The nanobody covered a patch of a Roseivirga GIY-YIG domain-containing protein where a highly charged helix lay beside short strands and loops bearing aromatic and polar side chains.

Target sequence: MHCVYILYSPSVNRYYVGETAFVSGRLEQHNTGFYKNASTKSASDWELFLEIECIDRSQALKVERFIKQQKSRKFIERLRSEPKIIEDILLRFS

Starting nanobody: QVQLQESGGGLVQAGGSLRLSCAASERTDSLQAMGWFRQAPGREREFLAQIRLLFGFKYYAESVKDRTTISRDNAKNTVYLEMNNLNADDTGIYFCAASDDDDDDDDEETWYWGQGTQVTVSS

Co-folded model of the target and the binder:
Amino acid sequence: MHCVYILYSPSVNRYYVGETAFVSGRLEQHNTGFYKNASTKSASDWELFLEIECIDRSQALKVERFIKQQKSRKFIERLRSEPKIIEDILLRFS
Amino acid sequence: QVQLQESGGGLVQAGGSLRLSCAASERTDSLQAMGWFRQAPGREREFLAQIRLLFGFKYYAESVKDRTTISRDNAKNTVYLEMNNLNADDTGIYFCAASDDDDDDDDEETWYWGQGTQVTVSS
């Protein structure tokens, strides 16, 4: 099982999109600055905004890329509020 | 760009409550968030609370979440900060902040700032 995860930092007003097999461990690493070259190093108040369960890593990478390509805070917020959109994205990249 | 007008600052007794308001000066169909930061003397500006305007998601700094409430009125362009059980560490300048950019690009500035309002907590 693989997940696309979206983090949000309210202090710097940024979303981060990634993929992993272990979301909880990854969130802690972002908040402690473990990934020094990641865009998340600018803040320490990252929260899990959304987790999307994918069938495998291949689907997770495609979903991650699609979400990143929208470059829209409103789109990301809509994903959490309108779960049908997530279902359609998963079917598209199934 | 958007101008922000804070009100409600001043002198407050320890143990008392703070109620601030912030109005955005422009029609703000493009505004996405409004929130509050503060700056104590000699310290960096600290995030307190934020509300996302499209769906109403609220965020609070861990250090104040148990005694702080952010809200907005039905006009959608005014937000309020309430903070209870104040102490001397809450003294500082409180800034309203807003964001109007949907593009989540790492290269761009994300907050517009108000002028700030002084809050002083006396014992």
């Amino acid at each position: 099982m693989h997940c696309v995860y979206i983090l949000y930092s309210p202090s710097v007003n940024r979303y981060y999109v990634g993929e992993t097999a272990f979301v909880s461990g990854r969130l802690e690493q972002h908040n402690t600055g473990f990934y020094k070259n990641a865009s998340t190093k600018s803040a320490s108040d990252w929260e899990l905004f959304l987790e999307i369960e994918c069938i495998d890593r291949s689907q997770a990478l495609k979903v991650e890329r699609f979400i990143k390509q929208q470059k829209s805070r409103k789109f990301i917020e809509r994903l959490r509020s309108e779960p049908k959109i997530i279902e359609d994205i998963l079917l598209r990249f199934s | 760009q958007v101008q922000l007008q804070e009100s409600g600052g001043g002198l407050v007794q320890a143990g008392g409550s703070l109620r601030l308001s912030c109005a955005a000066s422009e029609r703000t169909d493009s505004l996405q968030a409004m929130g509050w930061f503060r700056q104590a003397p000699g310290r960096e500006r600290e995030f307190l609370a934020q509300i996302r305007l499209l769906f109403g998601f609220k965020y609070y700094a861990e250090s104040v979440k148990d005694r702080t409430t952010i809200s907005r009125d039905n006009a959608k362009n005014t937000v309020y900060l309430e903070m209870n059980n104040l102490n001397a560490d809450d003294t500082g300048i409180y800034f309203c902040a807003a964001s109007d950019d949907d593009d989540d690009d790492d290269d761009e500035e994300t907050w517009y700032w108000g002028q700030g309002t002084q809050v002083t907590v006396s014992s």

All structures were modeled, and every verdict on binding was a prediction drawn from the computed interface, with nothing measured. Numbering runs sequentially along each chain, without an antibody scheme. Each design was compared with its parent, the best design up to then.

The first design, with tyrosine in place of both Gln32 (CDR1) and Trp111 (CDR3), was predicted to bind more weakly. Gln32 had rested against target Lys74, and the tyrosine also reached Arg73 and hydrogen-bonded to Glu77. Tyr111, however, lost tryptophan's bond to the target's Ser11 backbone and only grazed Asn13. Either edit could have been responsible.

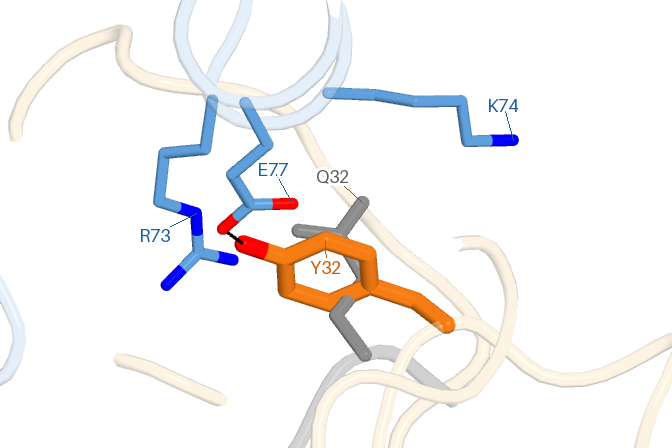
Tyrosine in place of Gln32 near target Arg73, Lys74 and Glu77, with the old side chain gray, the new one orange and target residues blue. Throughout, dashed lines are the polar contacts of just the one model drawn; the text goes by what most predictions agree on, which may be fewer bonds.

Tyrosine in place of Phe57 (CDR2) with alanine in place of Asp101 (CDR3) brought a large predicted loss. Phe57 had lain against target Phe49, Glu77 and Arg80, while Asp101's backbone bonded to Arg73. The variant had no reliable pose to show which edit mattered.

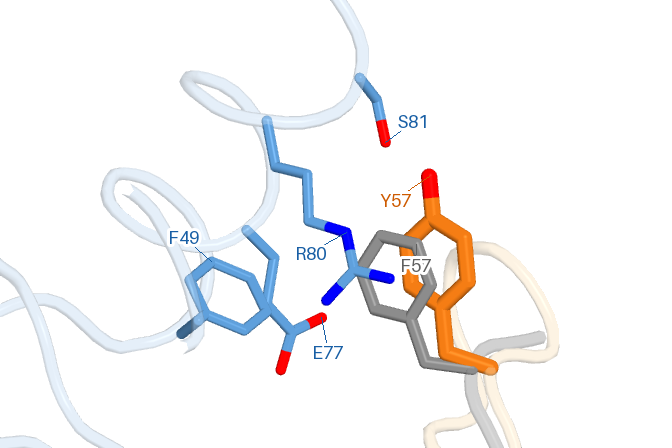
Tyrosine in place of Phe57, overlaid on the parent's pose, near target Phe49, Glu77 and Arg80.

Methionine in place of Arg52 and valine in place of Leu54, both in CDR2, were predicted to diminish binding sharply. Arg52 had formed a salt bridge with target Glu77 and hydrogen bonds to Tyr8 and Asn13, and Leu54 had touched Lys74. Methionine could not supply that polar network, a plausible cost, though the variant could not be placed with confidence.

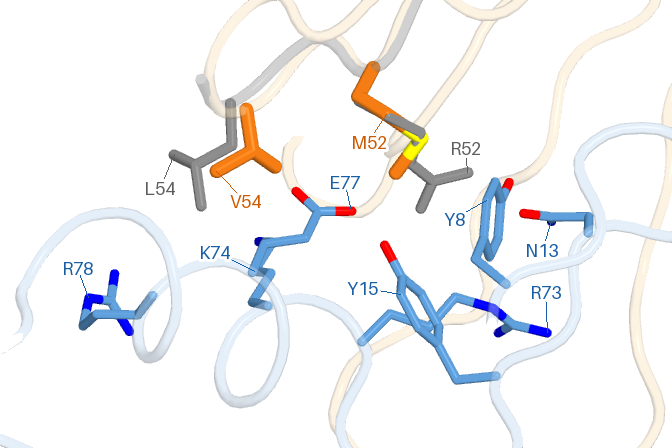
Methionine in place of Arg52 and valine in place of Leu54, overlaid on the parent's pose, near target Tyr8, Asn13, Lys74 and Glu77.

With serine in place of Asp104 in CDR3, the nanobody was predicted to bind more tightly. Aspartate had paired with target Arg73 and bonded to the Tyr15 backbone. Serine instead nestled against target Lys71, Ser72 and Arg73, hydrogen-bonding to the backbone of the first two, and binder Asp105 came against Lys71. A small, neutral residue apparently allowed a fit worth more than the salt bridge. This design became the parent.

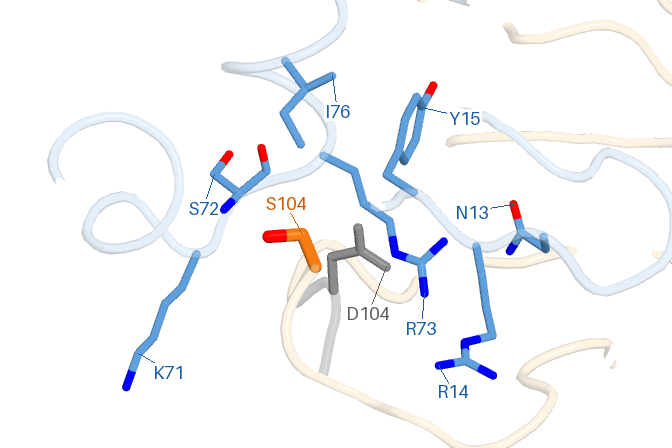
Serine in place of Asp104, with target Tyr15, Lys71, Ser72 and Arg73.

Lysine in place of Asp105, next along the loop, gave a predicted loss. Aspartate's salt bridge with target Lys71 disappeared, and lysine found no lasting partner. Binder Asp102 also lost bonds to target Ser72 and Arg73, suggesting that a positive charge facing this basic stretch unsettled the loop.

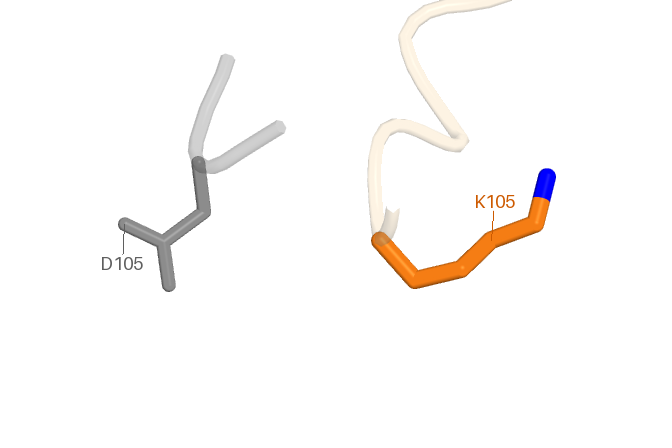
Lysine in place of Asp105, with the old binder overlaid on the new pose and no target residue near enough to draw.

Tyrosine in place of Phe55 and tryptophan in place of Phe57, both in CDR2, were predicted to boost binding. Tyr55 kept the contacts with target Glu77, Arg78 and Ser81 and added a hydrogen bond to Glu82. Trp57 met the same Phe49, Glu77 and Arg80 as before, with a broader ring. Either the hydroxyl or the extra surface may have helped, and both edits were carried forward.

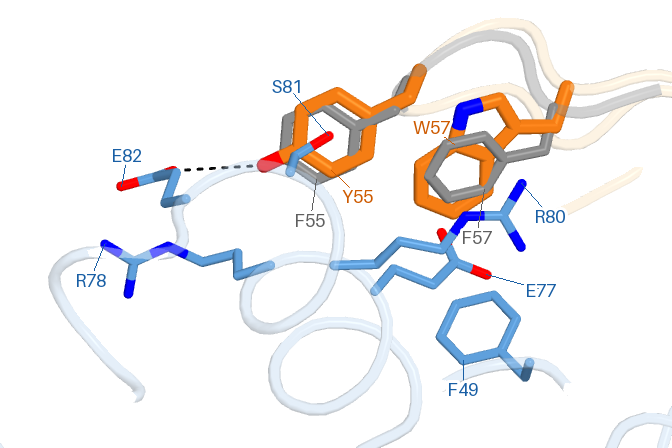
Tyrosine in place of Phe55 and tryptophan in place of Phe57, with target Phe49, Glu77, Arg78, Arg80, Ser81 and Glu82.

Asparagine in place of Tyr59 in CDR2 was predicted to bind far more weakly. Tyrosine had covered target Tyr8, Pro10 and Glu47. No dependable pose emerged, but a short amide was probably a poor substitute for a ring against tyrosine and proline.

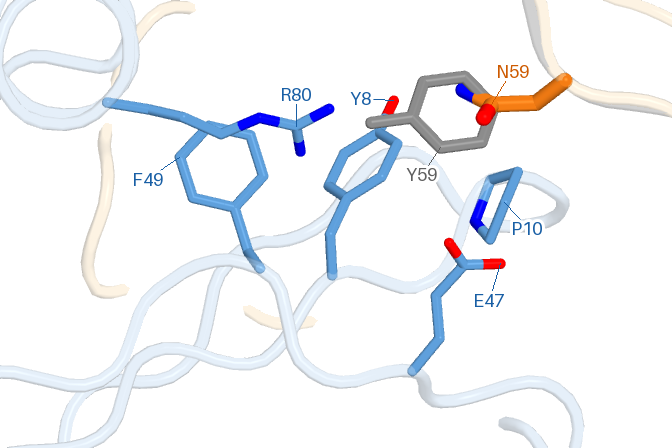
Asparagine in place of Tyr59, overlaid on the parent's pose, near target Tyr8, Pro10 and Glu47.

Glutamate in place of Asp29 (CDR1) with isoleucine in place of Leu53 (CDR2) produced a predicted gain. Neither position touched the target consistently before or after, so direct contacts did not explain it. Elsewhere, binder Ser104 regained target Arg73, Asp107's backbone bonded to target Arg14, and Glu109 met target Val12, perhaps through an indirect loop adjustment. Both edits joined the parent.

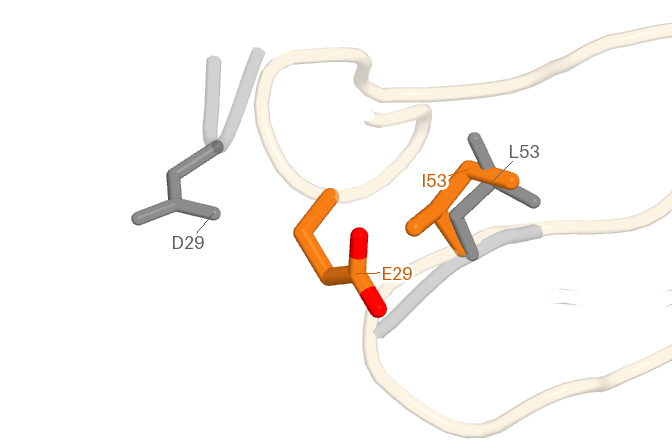
Glutamate in place of Asp29 and isoleucine in place of Leu53, with the old binder overlaid on the new pose and no target residue near enough to draw.

Methionine in place of Arg52, now with glutamine in place of Asp102 (CDR3), was predicted to diminish binding. Methionine leaned on target Tyr8 but lacked arginine's hydrogen bonds and Glu77 salt bridge. Asp102 had bonded to target Ser72, Arg73 and Lys74, whereas glutamine held only Arg73, through its own backbone. New CDR1 bonds to the target evidently fell short of compensating.

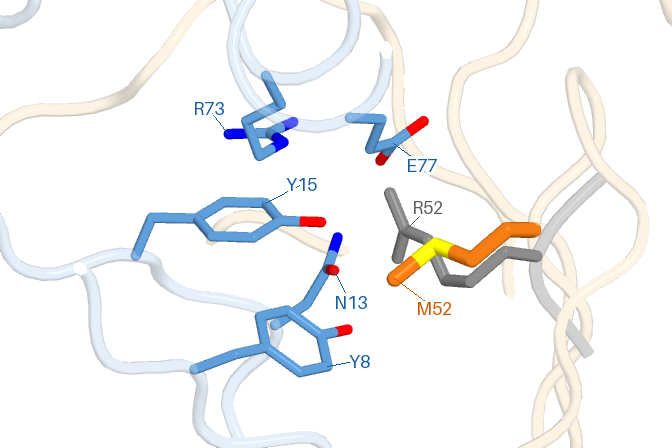
Methionine in place of Arg52, with target Tyr8, Asn13, Arg73 and Glu77.

On its own, tyrosine in place of Gln32 caused a large predicted loss. The ring left target Lys74 for Asn13, Arg73 and Glu77, hydrogen-bonding to the last. The pose shifted, binder Arg52 lost its bonds to target Tyr8 and Asn13, and binder Tyr55 slipped off target Arg78. The bulkier residue seemed to gain its contacts by disturbing those of CDR2.

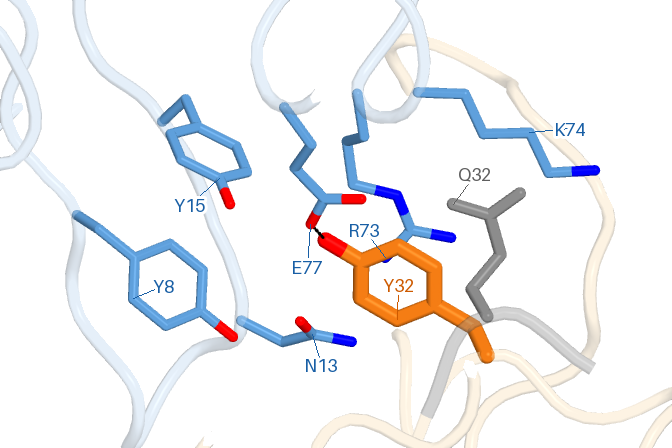
Tyrosine in place of Gln32, with target Asn13, Arg73, Lys74 and Glu77.

Binding was predicted to be much weaker with threonine in place of Ser104 and glycine in place of Thr110, both in CDR3. Ser104 had fitted against target Lys71 through Arg73, and Thr110 had bonded to Asn13. Crowding by the added methyl and loss of Thr110's hydroxyl were both possible causes, left unresolved without a trustworthy pose.

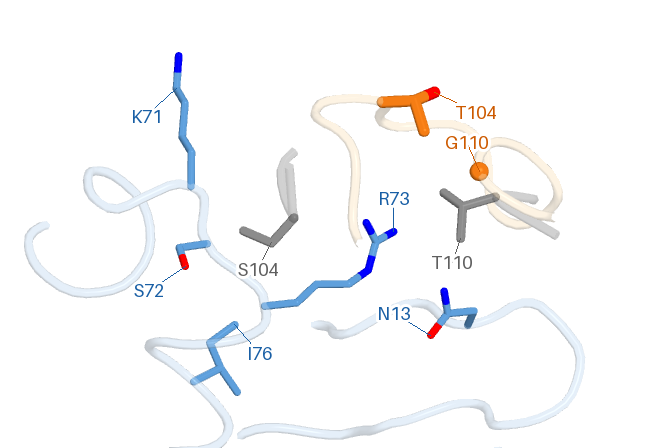
Threonine in place of Ser104 and glycine in place of Thr110, overlaid on the parent's pose, near target Asn13, Lys71, Ser72 and Arg73.

Tyrosine in place of Asp105 and glycine in place of Asp107, also in CDR3, led to a large predicted loss. Tyr105 lay against target Tyr15, Val17, Lys71 and Ile76 and made a backbone bond to Tyr15, while Gly107 kept the backbone bond to Arg14. Yet the Lys71 salt bridge was gone, and binder Ser104 lost its bonds to target Lys71 and Ser72. Added hydrophobic contact apparently could not make up for these.

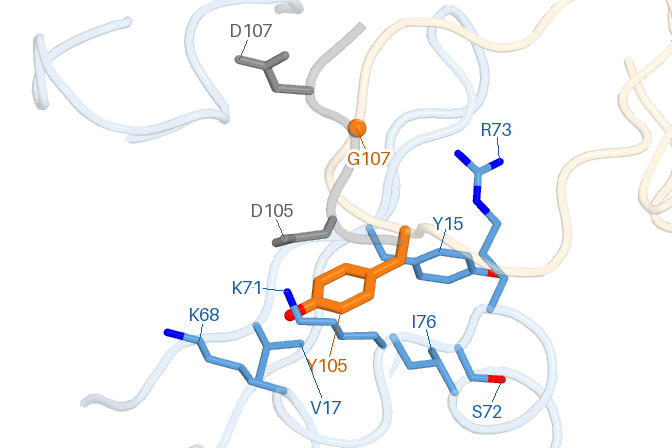
Tyrosine in place of Asp105 and glycine in place of Asp107, with the old binder overlaid on the new pose, near target Tyr15, Val17, Lys71 and Ile76.

A design with phenylalanine in place of both Tyr59 and Trp111 was predicted to bind more weakly. Phe59 stayed on target Tyr8 and Pro10 but traded Glu47 for Phe49. Phe111 still touched target Asn13 but, lacking the indole NH, made no bond to the Ser11 backbone. Either missing polar group could have contributed.

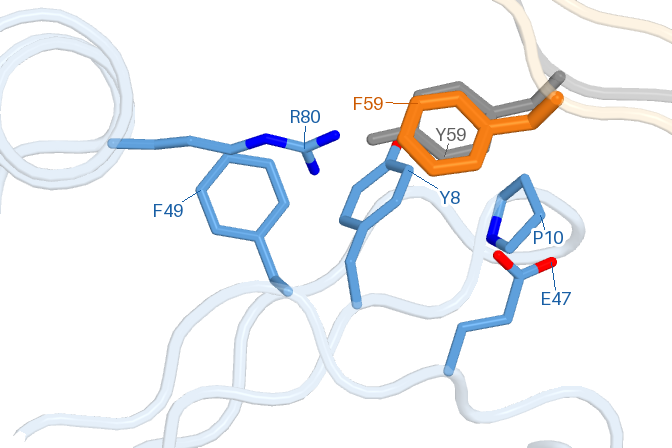
Phenylalanine in place of Tyr59, with target Tyr8, Pro10, Glu47 and Phe49.

Serine in place of Arg52 with tryptophan in place of Asp106 (CDR3) was predicted to diminish binding greatly. Asp106 had only brushed target Arg14 and Arg73, whereas Arg52 had tied together Tyr8, Asn13 and Glu77. Serine was probably too short for that role, but with no convincing pose, tryptophan's bulk remained a suspect too.

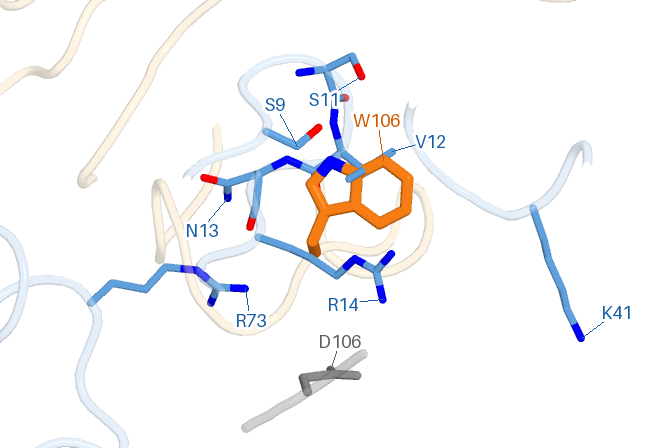
Tryptophan in place of Asp106, overlaid on the parent's pose, near target Asn13, Arg14 and Arg73.

Pairing tyrosine in place of Gln32 with aspartate in place of Ser104 gave a large predicted loss. Tyr32 again met target Asn13, Arg73 and Glu77, and binder Arg52 again lost its bonds to target Tyr8 and Asn13. The restored aspartate gave up serine's contacts without recovering its old Arg73 salt bridge. Each edit had also been disfavored in a separate comparison.

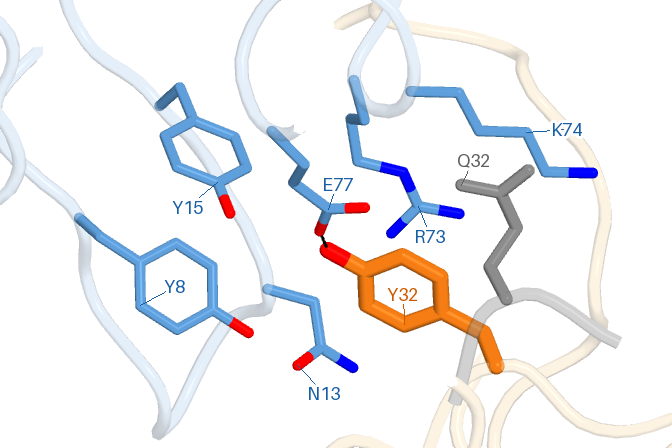
Tyrosine in place of Gln32, with target Tyr8, Asn13, Arg73 and Glu77.

Histidine in place of Tyr59 and isoleucine in place of Glu109 (CDR3) were together predicted to weaken binding. The smaller ring kept target Tyr8 and Pro10 but no longer reached Glu47. Isoleucine touched target Val12 as glutamate had, while neighboring binder Thr110 lost its bond to target Asn13. Either lost contact might have mattered.

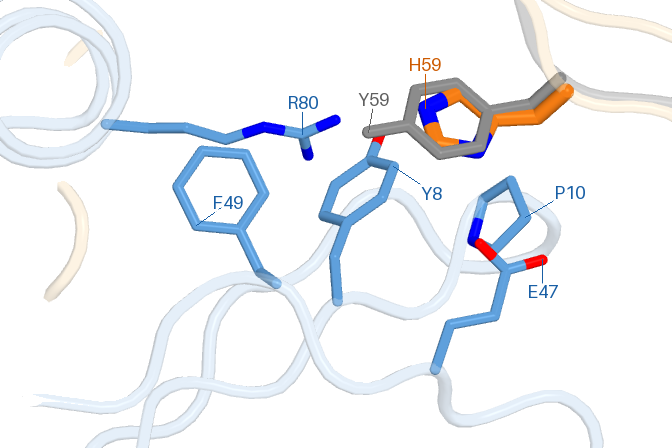
Histidine in place of Tyr59, with target Tyr8, Pro10 and Glu47.

With histidine in place of Tyr55, predicted binding fell steeply. Tyrosine had spanned target Glu77, Arg78 and Ser81 and bonded to Glu82. The variant's placement was uncertain, but since phenylalanine had also served here, the smaller, more polar ring probably covered the helix poorly.

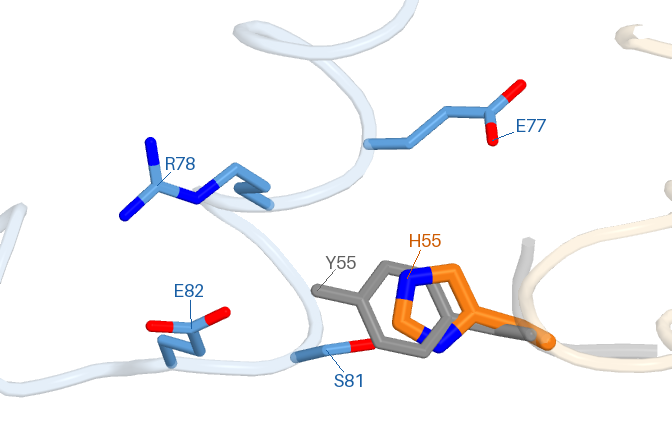
Histidine in place of Tyr55, overlaid on the parent's pose, near target Glu77, Arg78, Ser81 and Glu82.

The best design overall carried glutamate in place of Asp29, isoleucine in place of Leu53, tyrosine in place of Phe55, tryptophan in place of Phe57 and serine in place of Asp104. It had a confidently modeled interface and was predicted to bind far more tightly than the starting nanobody.

Final sequence: QVQLQESGGGLVQAGGSLRLSCAASERTESLQAMGWFRQAPGREREFLAQIRILYGWKYYAESVKDRTTISRDNAKNTVYLEMNNLNADDTGIYFCAASDDDDSDDDEETWYWGQGTQVTVSS

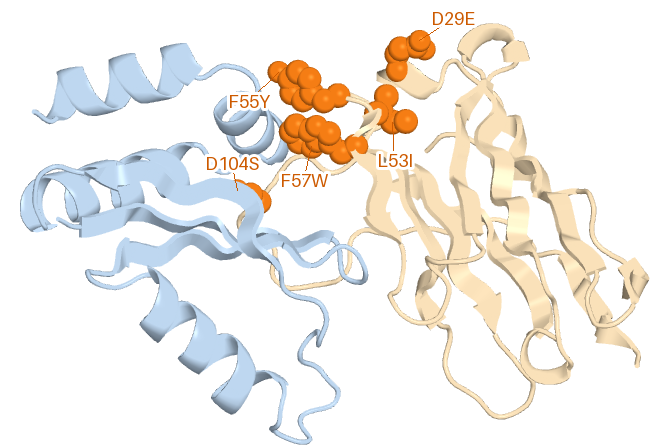
The whole final complex, with the target pale blue, the binder pale orange and side chains differing from the start as orange spheres.

For this target, the predictions favored large aromatics in CDR2: Tyr55 and Trp57 over the target helix and Phe49, and Tyr59 over target Tyr8 and Pro10. They favored a long, positive Arg52 linking target Tyr8, Asn13 and Glu77. Along target Lys71 to Lys74, they preferred a small Ser104 between acidic Asp102 and Asp105, with much of the hydrogen bonding directed at the target's backbone. Binder Thr110 and Trp111 supplied hydrogen bonds to target Asn13 and Ser11, though neither was tested alone.

The clearest things to avoid in the binder were tyrosine at 32, histidine at 55, asparagine at 59, aspartate at 104 and lysine at 105. Every design lacking Arg52 also fared worse, though always with a second edit. Extra contacts brought no predicted benefit when they displaced the existing polar network.